# Shaping a nanobody against the HigA antidote protein

Target, a HigA family addiction module antidote protein: MTTIQGVDPKMIANNLEPAFPTHPGVILKEEIEYRGISQCKLAEQMGIAYSALNEILNGRRPLTEKTALLFEAALGVEVEPLLSLQTRFNIRKMREDVLFQERLNSIRVVYHVNK

Starting nanobody: EVQLVESGGGLVQAGDSLRLSCTASGRTVSSHPTAWFRQAPGKEREFVSVIRLRLGRTDYADSVRGRFSISADSAKNTVYLQMNSLKPEDTAVYYCAVRESLLLRGAGEEGGYDHWGQGTQVTVSS

The two are predicted to dock like this:
């Protein structure tokens, strides 16, 4: 409706939504590689199994609040943006699940508006 | 290899608007935190705003919140700073900066940014 004067509509803050949310573990993996940190040593420092760390970093295991706090302590990263991204990834994954979407559509059809 | 080119600065009157642009090469604004800083004559460089597209986050210094808006066009690899309701206190050289680290604590700290543009002058007369 109203546009901000002198601002292209695609420059408005709502254009922050990516087309495909990245699993936060993938971003953490890239950061770890940038810093030259061994996954094995990081897992030891965090007190978690190497396989669990590896699964998170490859997007096969969700980042939880507990594990996000461990990453914060080990790497100095912000917890909240990573957890928010995990939530957005999870929602997108569910929206692409054909069987689950069929279930949601069945629920929506049950409730009809009055004519 | 990484280059940042700011543009859009100029002389305006208090209450006017300006839009600054920062076009990057060698790094993508879709992946890397990209920020605006400014430096008034005789003062230290200060944080203005940051966009972290990959995290879906933006942030602003308190002095500009509500007046300035940061945005990006990933196709042009360009970040914009829309500056509305300009005040004489906003007079400064505005710098674009990009950070190699994808995960950013202390987004307002200039020491965390690895590449800087040459700056564009904004002058706001009363």
């Amino acid at each position: 409706m109203t546009t901000i004067q002198g601002v292209d509509p695609k420059m408005i803050a709502n254009n922050l939504e990516p087309a495909f949310p990245t699993h936060p573990g993938v971003i953490l993996k890239e950061e770890i590689e940038y810093r030259g940190i061994s996954q094995c040593k990081l897992a030891e420092q965090m007190g978690i199994a190497y396989s669990a760390l590896n699964e998170i970093l490859n997007g096969r295991r969700p980042l939880t609040e507990k594990t996000a706090l461990l990453f914060e302590a080990a790497l100095g990263v912000e917890v909240e943006p990573l957890l928010s991204l995990q939530t957005r990834f999870n929602i997108r994954k569910m929206r692409e699940d054909v069987l689950f979407q069929e279930r949601l559509n069945s629920i929506r059809v049950v409730y009809h508006v009055n004519k | 290899e990484v280059q940042l080119v700011e543009s859009g600065g100029g002389l305006v009157q208090a209450g006017d608007s300006l839009r600054l642009s920062c076009t990057a090469s060698g790094r993508t604004v879709s992946s890397h935190p990209t920020a605006w800083f400014r430096q008034a004559p005789g003062k230290e460089r200060e944080f203005v705003s940051v966009i972290r597209l990959r995290l879906g986050r933006t942030d602003y210094a308190d002095s500009v919140r509500g007046r300035f808006s940061i945005s990006a066009d990933s196709a042009k690899n360009t970040v914009y700073l829309q500056m509305n309701s300009l005040k004489p206190e906003d007079t400064a050289v505005y710098y674009c900066a990009v950070r190699e680290s994808l995960l950013l604590r202390g987004a307002g700290e200039e020491g965390g940014y690895d590449h800087w543009g040459q700056g564009t002058q904004v002058t706001v007369s009363s």

The site on the target is mostly helical. It combines acidic residues (E30, E31, E72, E78, E80) with nonpolar ones such as P21, I27, L28, V77, P81 and L85, along with Y34 and R88. The binder meets it with its CDR2 and CDR3 loops. Numbering is sequential along each chain and follows no antibody scheme. All structures and binding effects here are predictions and may be mistaken.

## CDR3 and CDR2 at target E31 and E78

What does S101->R, in the binder's CDR3, do to the starting design?

Result: Predicted binding is improved, and this candidate becomes the best design so far. S101 hydrogen-bonds to target E31, whereas R101 forms a salt bridge with it and lies against target Y34. The pose shifts, costing binder E100 its contact with Y34, and binder L102 and R105 their hydrogen bonds to target E31 and V77, respectively. The new charge pairing and packing probably outweigh both these losses and the nearby positive charge of target R35.

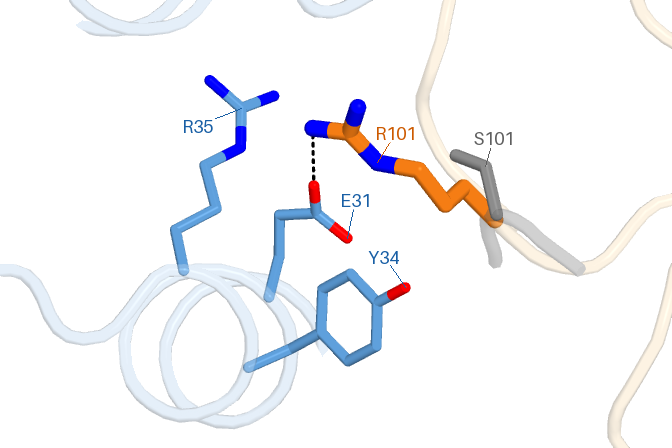
S101->R beside target E31, Y34 and R35, with the old side chain gray, the new one orange and target residues blue. Only one of the repeated predictions is pictured each time, with dashes for its possible hydrogen bonds; some don't hold up in repeat predictions, and the text doesn't count them.

With R101 in place, how does R52->Y in CDR2 fare?

Result: It comes out far behind in the prediction and is dropped. R52 forms a salt bridge with target E78, which uncharged tyrosine cannot replace. That loss is a plausible cause, although the candidate cannot be placed reliably on the target.

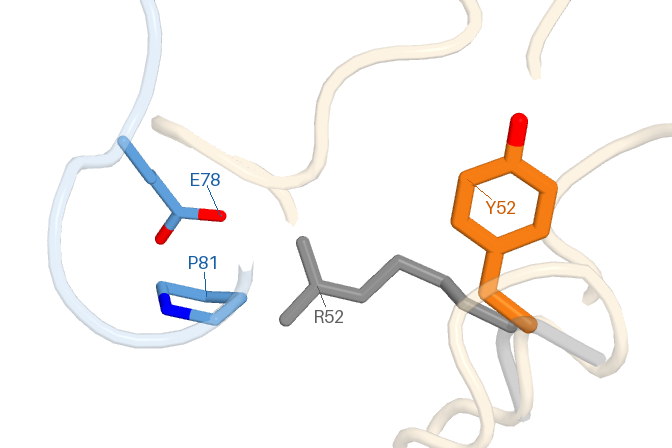
R52->Y overlaid on the earlier pose, with target E78 and P81.

What happens with R52->L at the same position?

Result: Predicted binding is greatly reduced, so R52 stays. Leucine also gives up the bridge to target E78, and no dependable pose emerges. Since aromatic and aliphatic replacements fare alike, the positive charge is probably what matters.

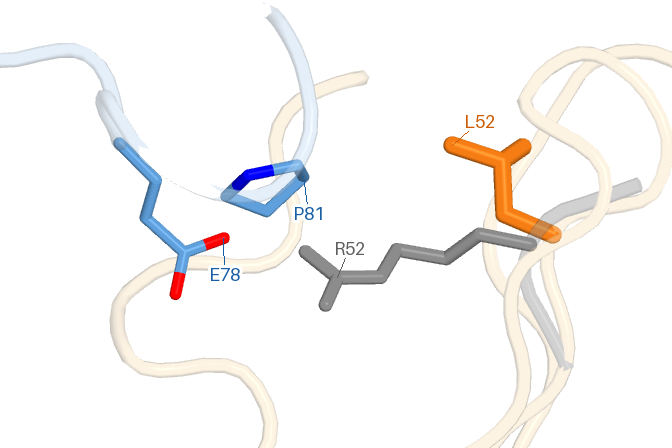
R52->L superimposed on the earlier pose, near target E78 and P81.

How does the design respond to R101->L in CDR3?

Result: The change is predicted to be very harmful and is discarded. Leucine might in principle rest against target Y34 as arginine does, but it cannot pair with target E31, and its actual placement is uncertain. Both serine and arginine offer E31 a polar partner, which may be what leucine lacks.

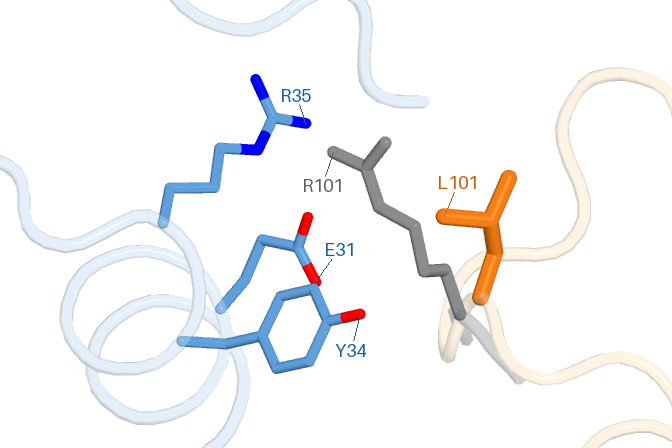
R101->L overlaid on the earlier pose, with target E31, Y34 and R35.

## Around target I27, E30 and P81

What follows when R54->K in CDR2 is combined with L103->M in CDR3?

Result: The pair is predicted to be strongly deleterious, and neither change is kept. K54 preserves arginine's packing against target I27 and its salt bridge to E30. L103 nestles among target I27, L28, E31 and V77, but M103 only grazes E78. The binder moves, and its R105 stops packing against target E72. Losing the fit of the branched leucine looks the likelier cause, though neither change is tested alone.

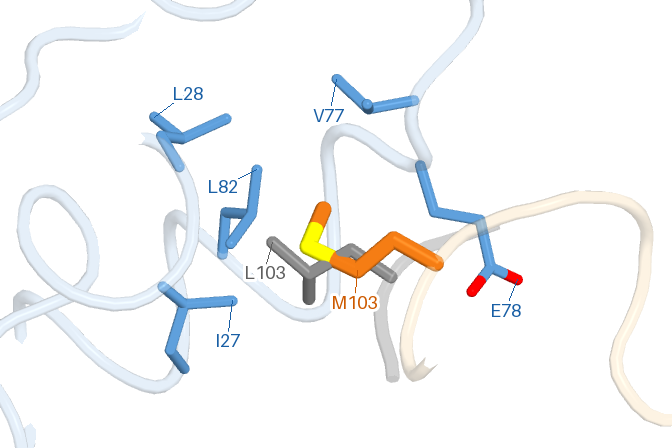
L103->M with target I27, L28, V77, E78 and L82.

What is the effect of L55->F in CDR2?

Result: Predicted binding is sharply reduced, and L55 remains. Like leucine, F55 hydrogen-bonds through its backbone to target R88, and it adds contact with target I27 and P81 as the pose shifts. These contacts do not explain the outcome, but they show that extra packing is no guarantee of a better prediction.

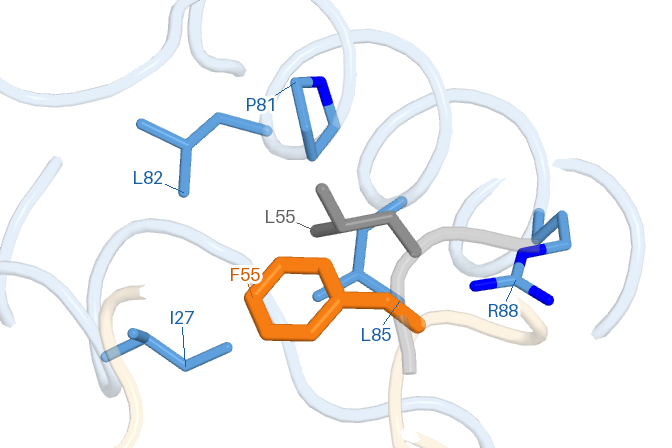
L55->F among target I27, P81, L82, L85 and R88.

How does R54->M in CDR2 compare with the best design so far?

Result: This candidate falls far behind in the prediction and is set aside. R54 both rests against target I27 and forms a salt bridge with E30. Methionine could mimic arginine's nonpolar stem but not its charged tip, which may be why no trustworthy pose is found.

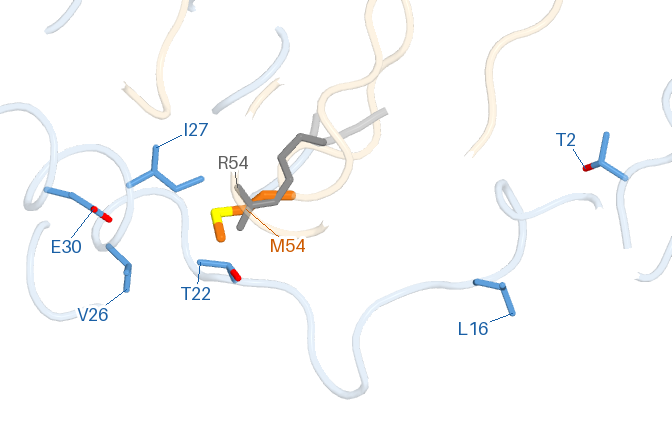
R54->M with target residues including T22, I27 and E30.

And what does R54->H do there?

Result: It is predicted to be highly deleterious, so R54 is retained. The complex is too uncertain for new contacts to be read. Histidine is shorter than arginine and mostly uncharged at neutral pH, so it is probably ill suited to reaching past target I27 and pairing with E30.

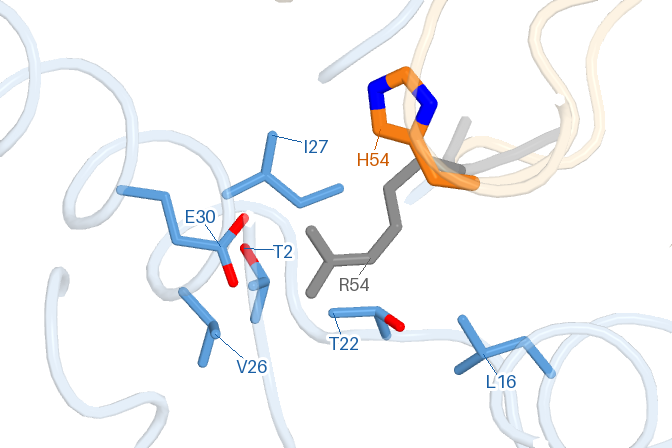
R54->H overlaid on the earlier pose, near target T22, I27 and E30.

What comes of making S30->G in CDR1 together with L53->I in CDR2?

Result: Predicted binding is essentially unchanged, and the pair is not carried forward. Neither binder position holds a lasting contact with the target before or after. That may explain the tolerance, even though the pose moves.

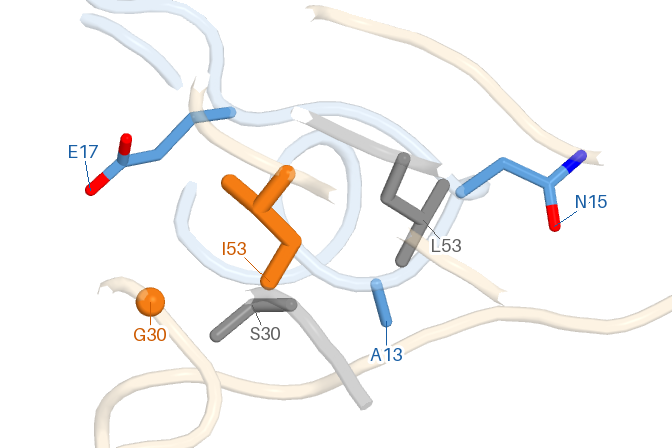
L53->I and S30->G with target A13, N15 and E17.

How does L55->V in CDR2 turn out?

Result: The change is predicted to be harmful and is not adopted. V55 keeps the backbone hydrogen bond to target R88 and gains contact with P81, but binder L103 loses its packing against target E31. That indirect loss may contribute. Both a larger and a smaller nonpolar residue trail leucine here, suggesting that shape matters.

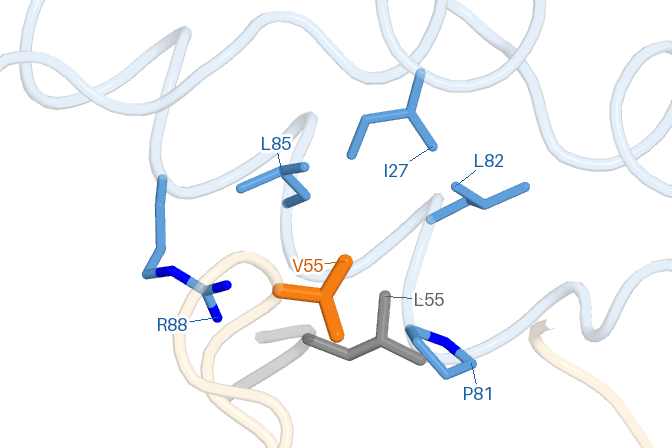
L55->V among target I27, P81, L82, L85 and R88.

## Across the binder's loops and their flanks

What do T28->S in CDR1 and L104->E in CDR3 do together?

Result: They are predicted to be beneficial, and both join the best design so far. Binder position 28 makes no persistent contact in either form. L104 only brushes target R35 and E78, and E104 has no stable partner, so the contacts leave the gain unexplained. Glutamate may suit a largely unpacked position better than leucine, but the credit cannot be assigned to either change.

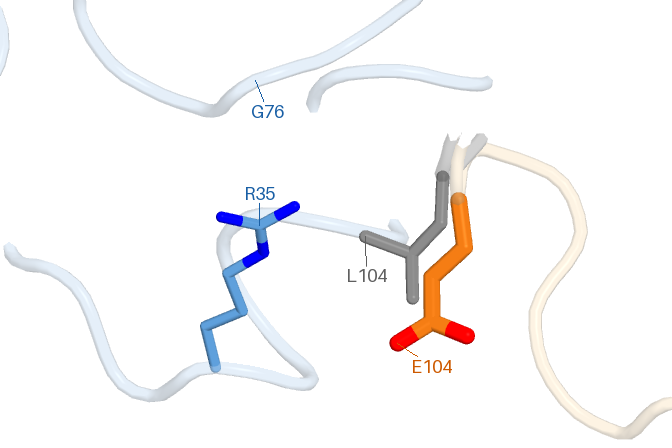
L104->E with target R35 and G76.

Where does a candidate with L55->N in CDR2 and R101->W in CDR3 land?

Result: It lands far behind in the prediction, and both changes are dropped. L55 supplies a backbone hydrogen bond to target R88, while R101 engages target E31 and Y34. The candidate has no reliable pose to compare. Tryptophan's inability to form the salt bridge fits the result for R101->L, but the polar asparagine may contribute too.

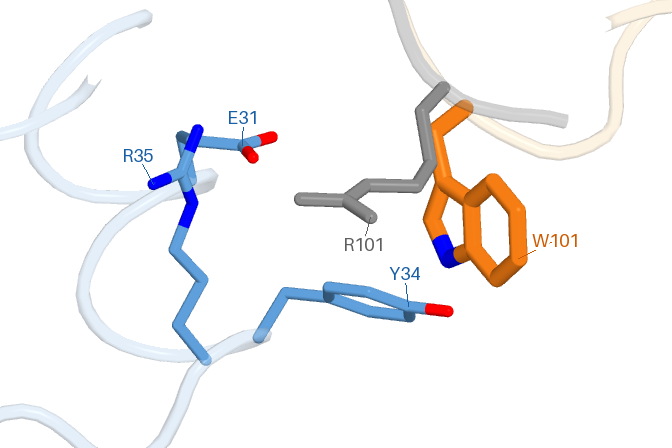
R101->W overlaid on the earlier pose, with target E31, Y34 and R35.

What does T58->I in CDR2 bring?

Result: The change is predicted to be about neutral, and T58 stays. The binder settles somewhat differently, but neither threonine nor isoleucine keeps in touch with the target. The added nonpolar surface presumably has nothing to engage.

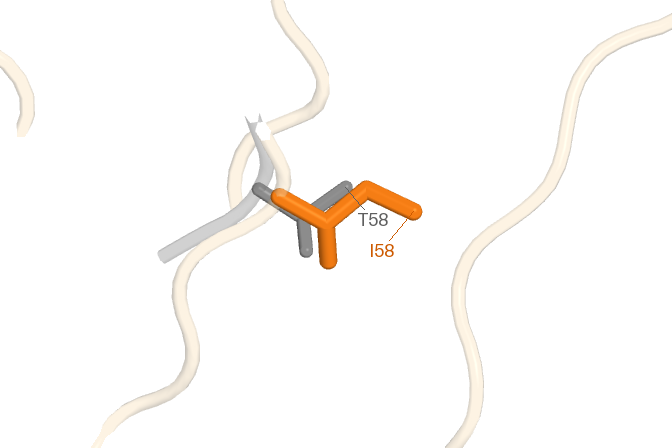
T58->I, with no target residue close enough to be drawn.

How does R54->D in CDR2 fare alongside L103->M in CDR3?

Result: Predicted binding is greatly reduced, and the candidate is discarded. No pose can be trusted, but aspartate would put a negative charge where R54 pairs with target E30, making repulsion plausible. M103 also replaces the leucine seated among target I27, L28, E31 and V77. The two effects cannot be separated.

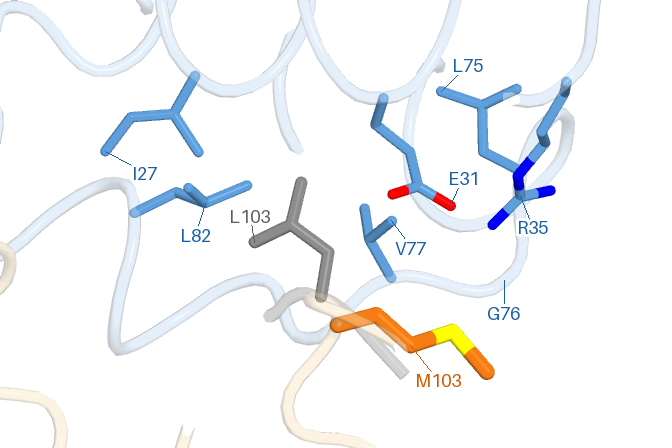
L103->M overlaid on the earlier pose, with target residues including I27, E31, V77 and L82.

What is the outcome of G56->L in CDR2?

Result: It comes out ahead in the prediction and is kept. Glycine, which lacks a side chain, scarcely reaches target R88, while leucine lies against target P21, L85 and R88. Covering this largely nonpolar patch appears to be worth more than the backbone hydrogen bond from binder L55 to R88, which is lost.

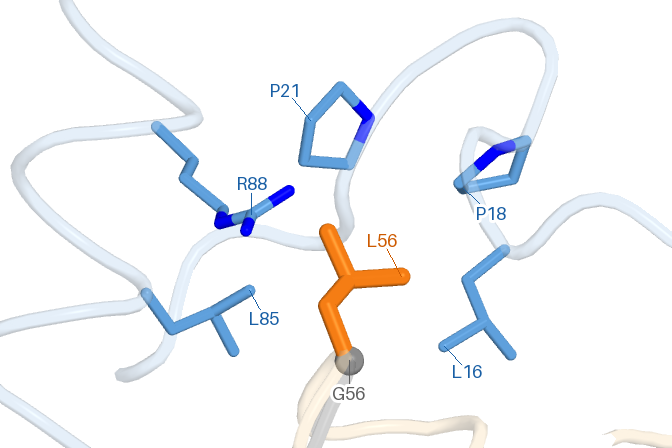
G56->L with target L16, P18, P21, L85 and R88.

## The whole interface

The best design overall: EVQLVESGGGLVQAGDSLRLSCTASGRSVSSHPTAWFRQAPGKEREFVSVIRLRLLRTDYADSVRGRFSISADSAKNTVYLQMNSLKPEDTAVYYCAVRERLLERGAGEEGGYDHWGQGTQVTVSS

It carries T28->S, G56->L, S101->R and L104->E. Its predicted binding is greatly improved over the start, and confidence in the modelled interface is moderate.

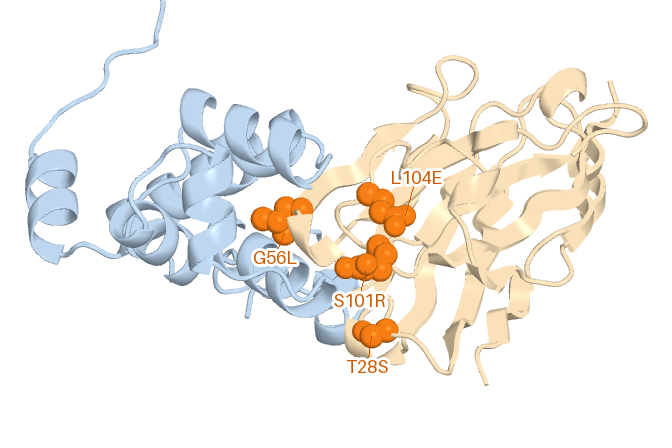
The whole final complex, with the target pale blue, the binder pale orange and side chains that differ from the start as orange spheres.

The predictions favor long, positively charged binder side chains facing the target's glutamates: R52 with E78, R54 with E30, and R101 with E31, where it also rests against Y34. Binder R57 and R105 follow the same pattern with target E80 and E72, although neither is varied.

They also favor leucines on the nonpolar patches, with binder L56 against target P21, L85 and R88, and binder L103 against target I27, L28, E31 and V77. The case for L103 is less direct, because it is replaced only alongside another change. At binder position 55, leucine is preferred to phenylalanine or valine, while the changes tried at 30, 53 and 58 make little difference.

Above all, the predictions argue against removing the positive charge at binder positions 52, 54 or 101, and against changes that loosen the packing of L103.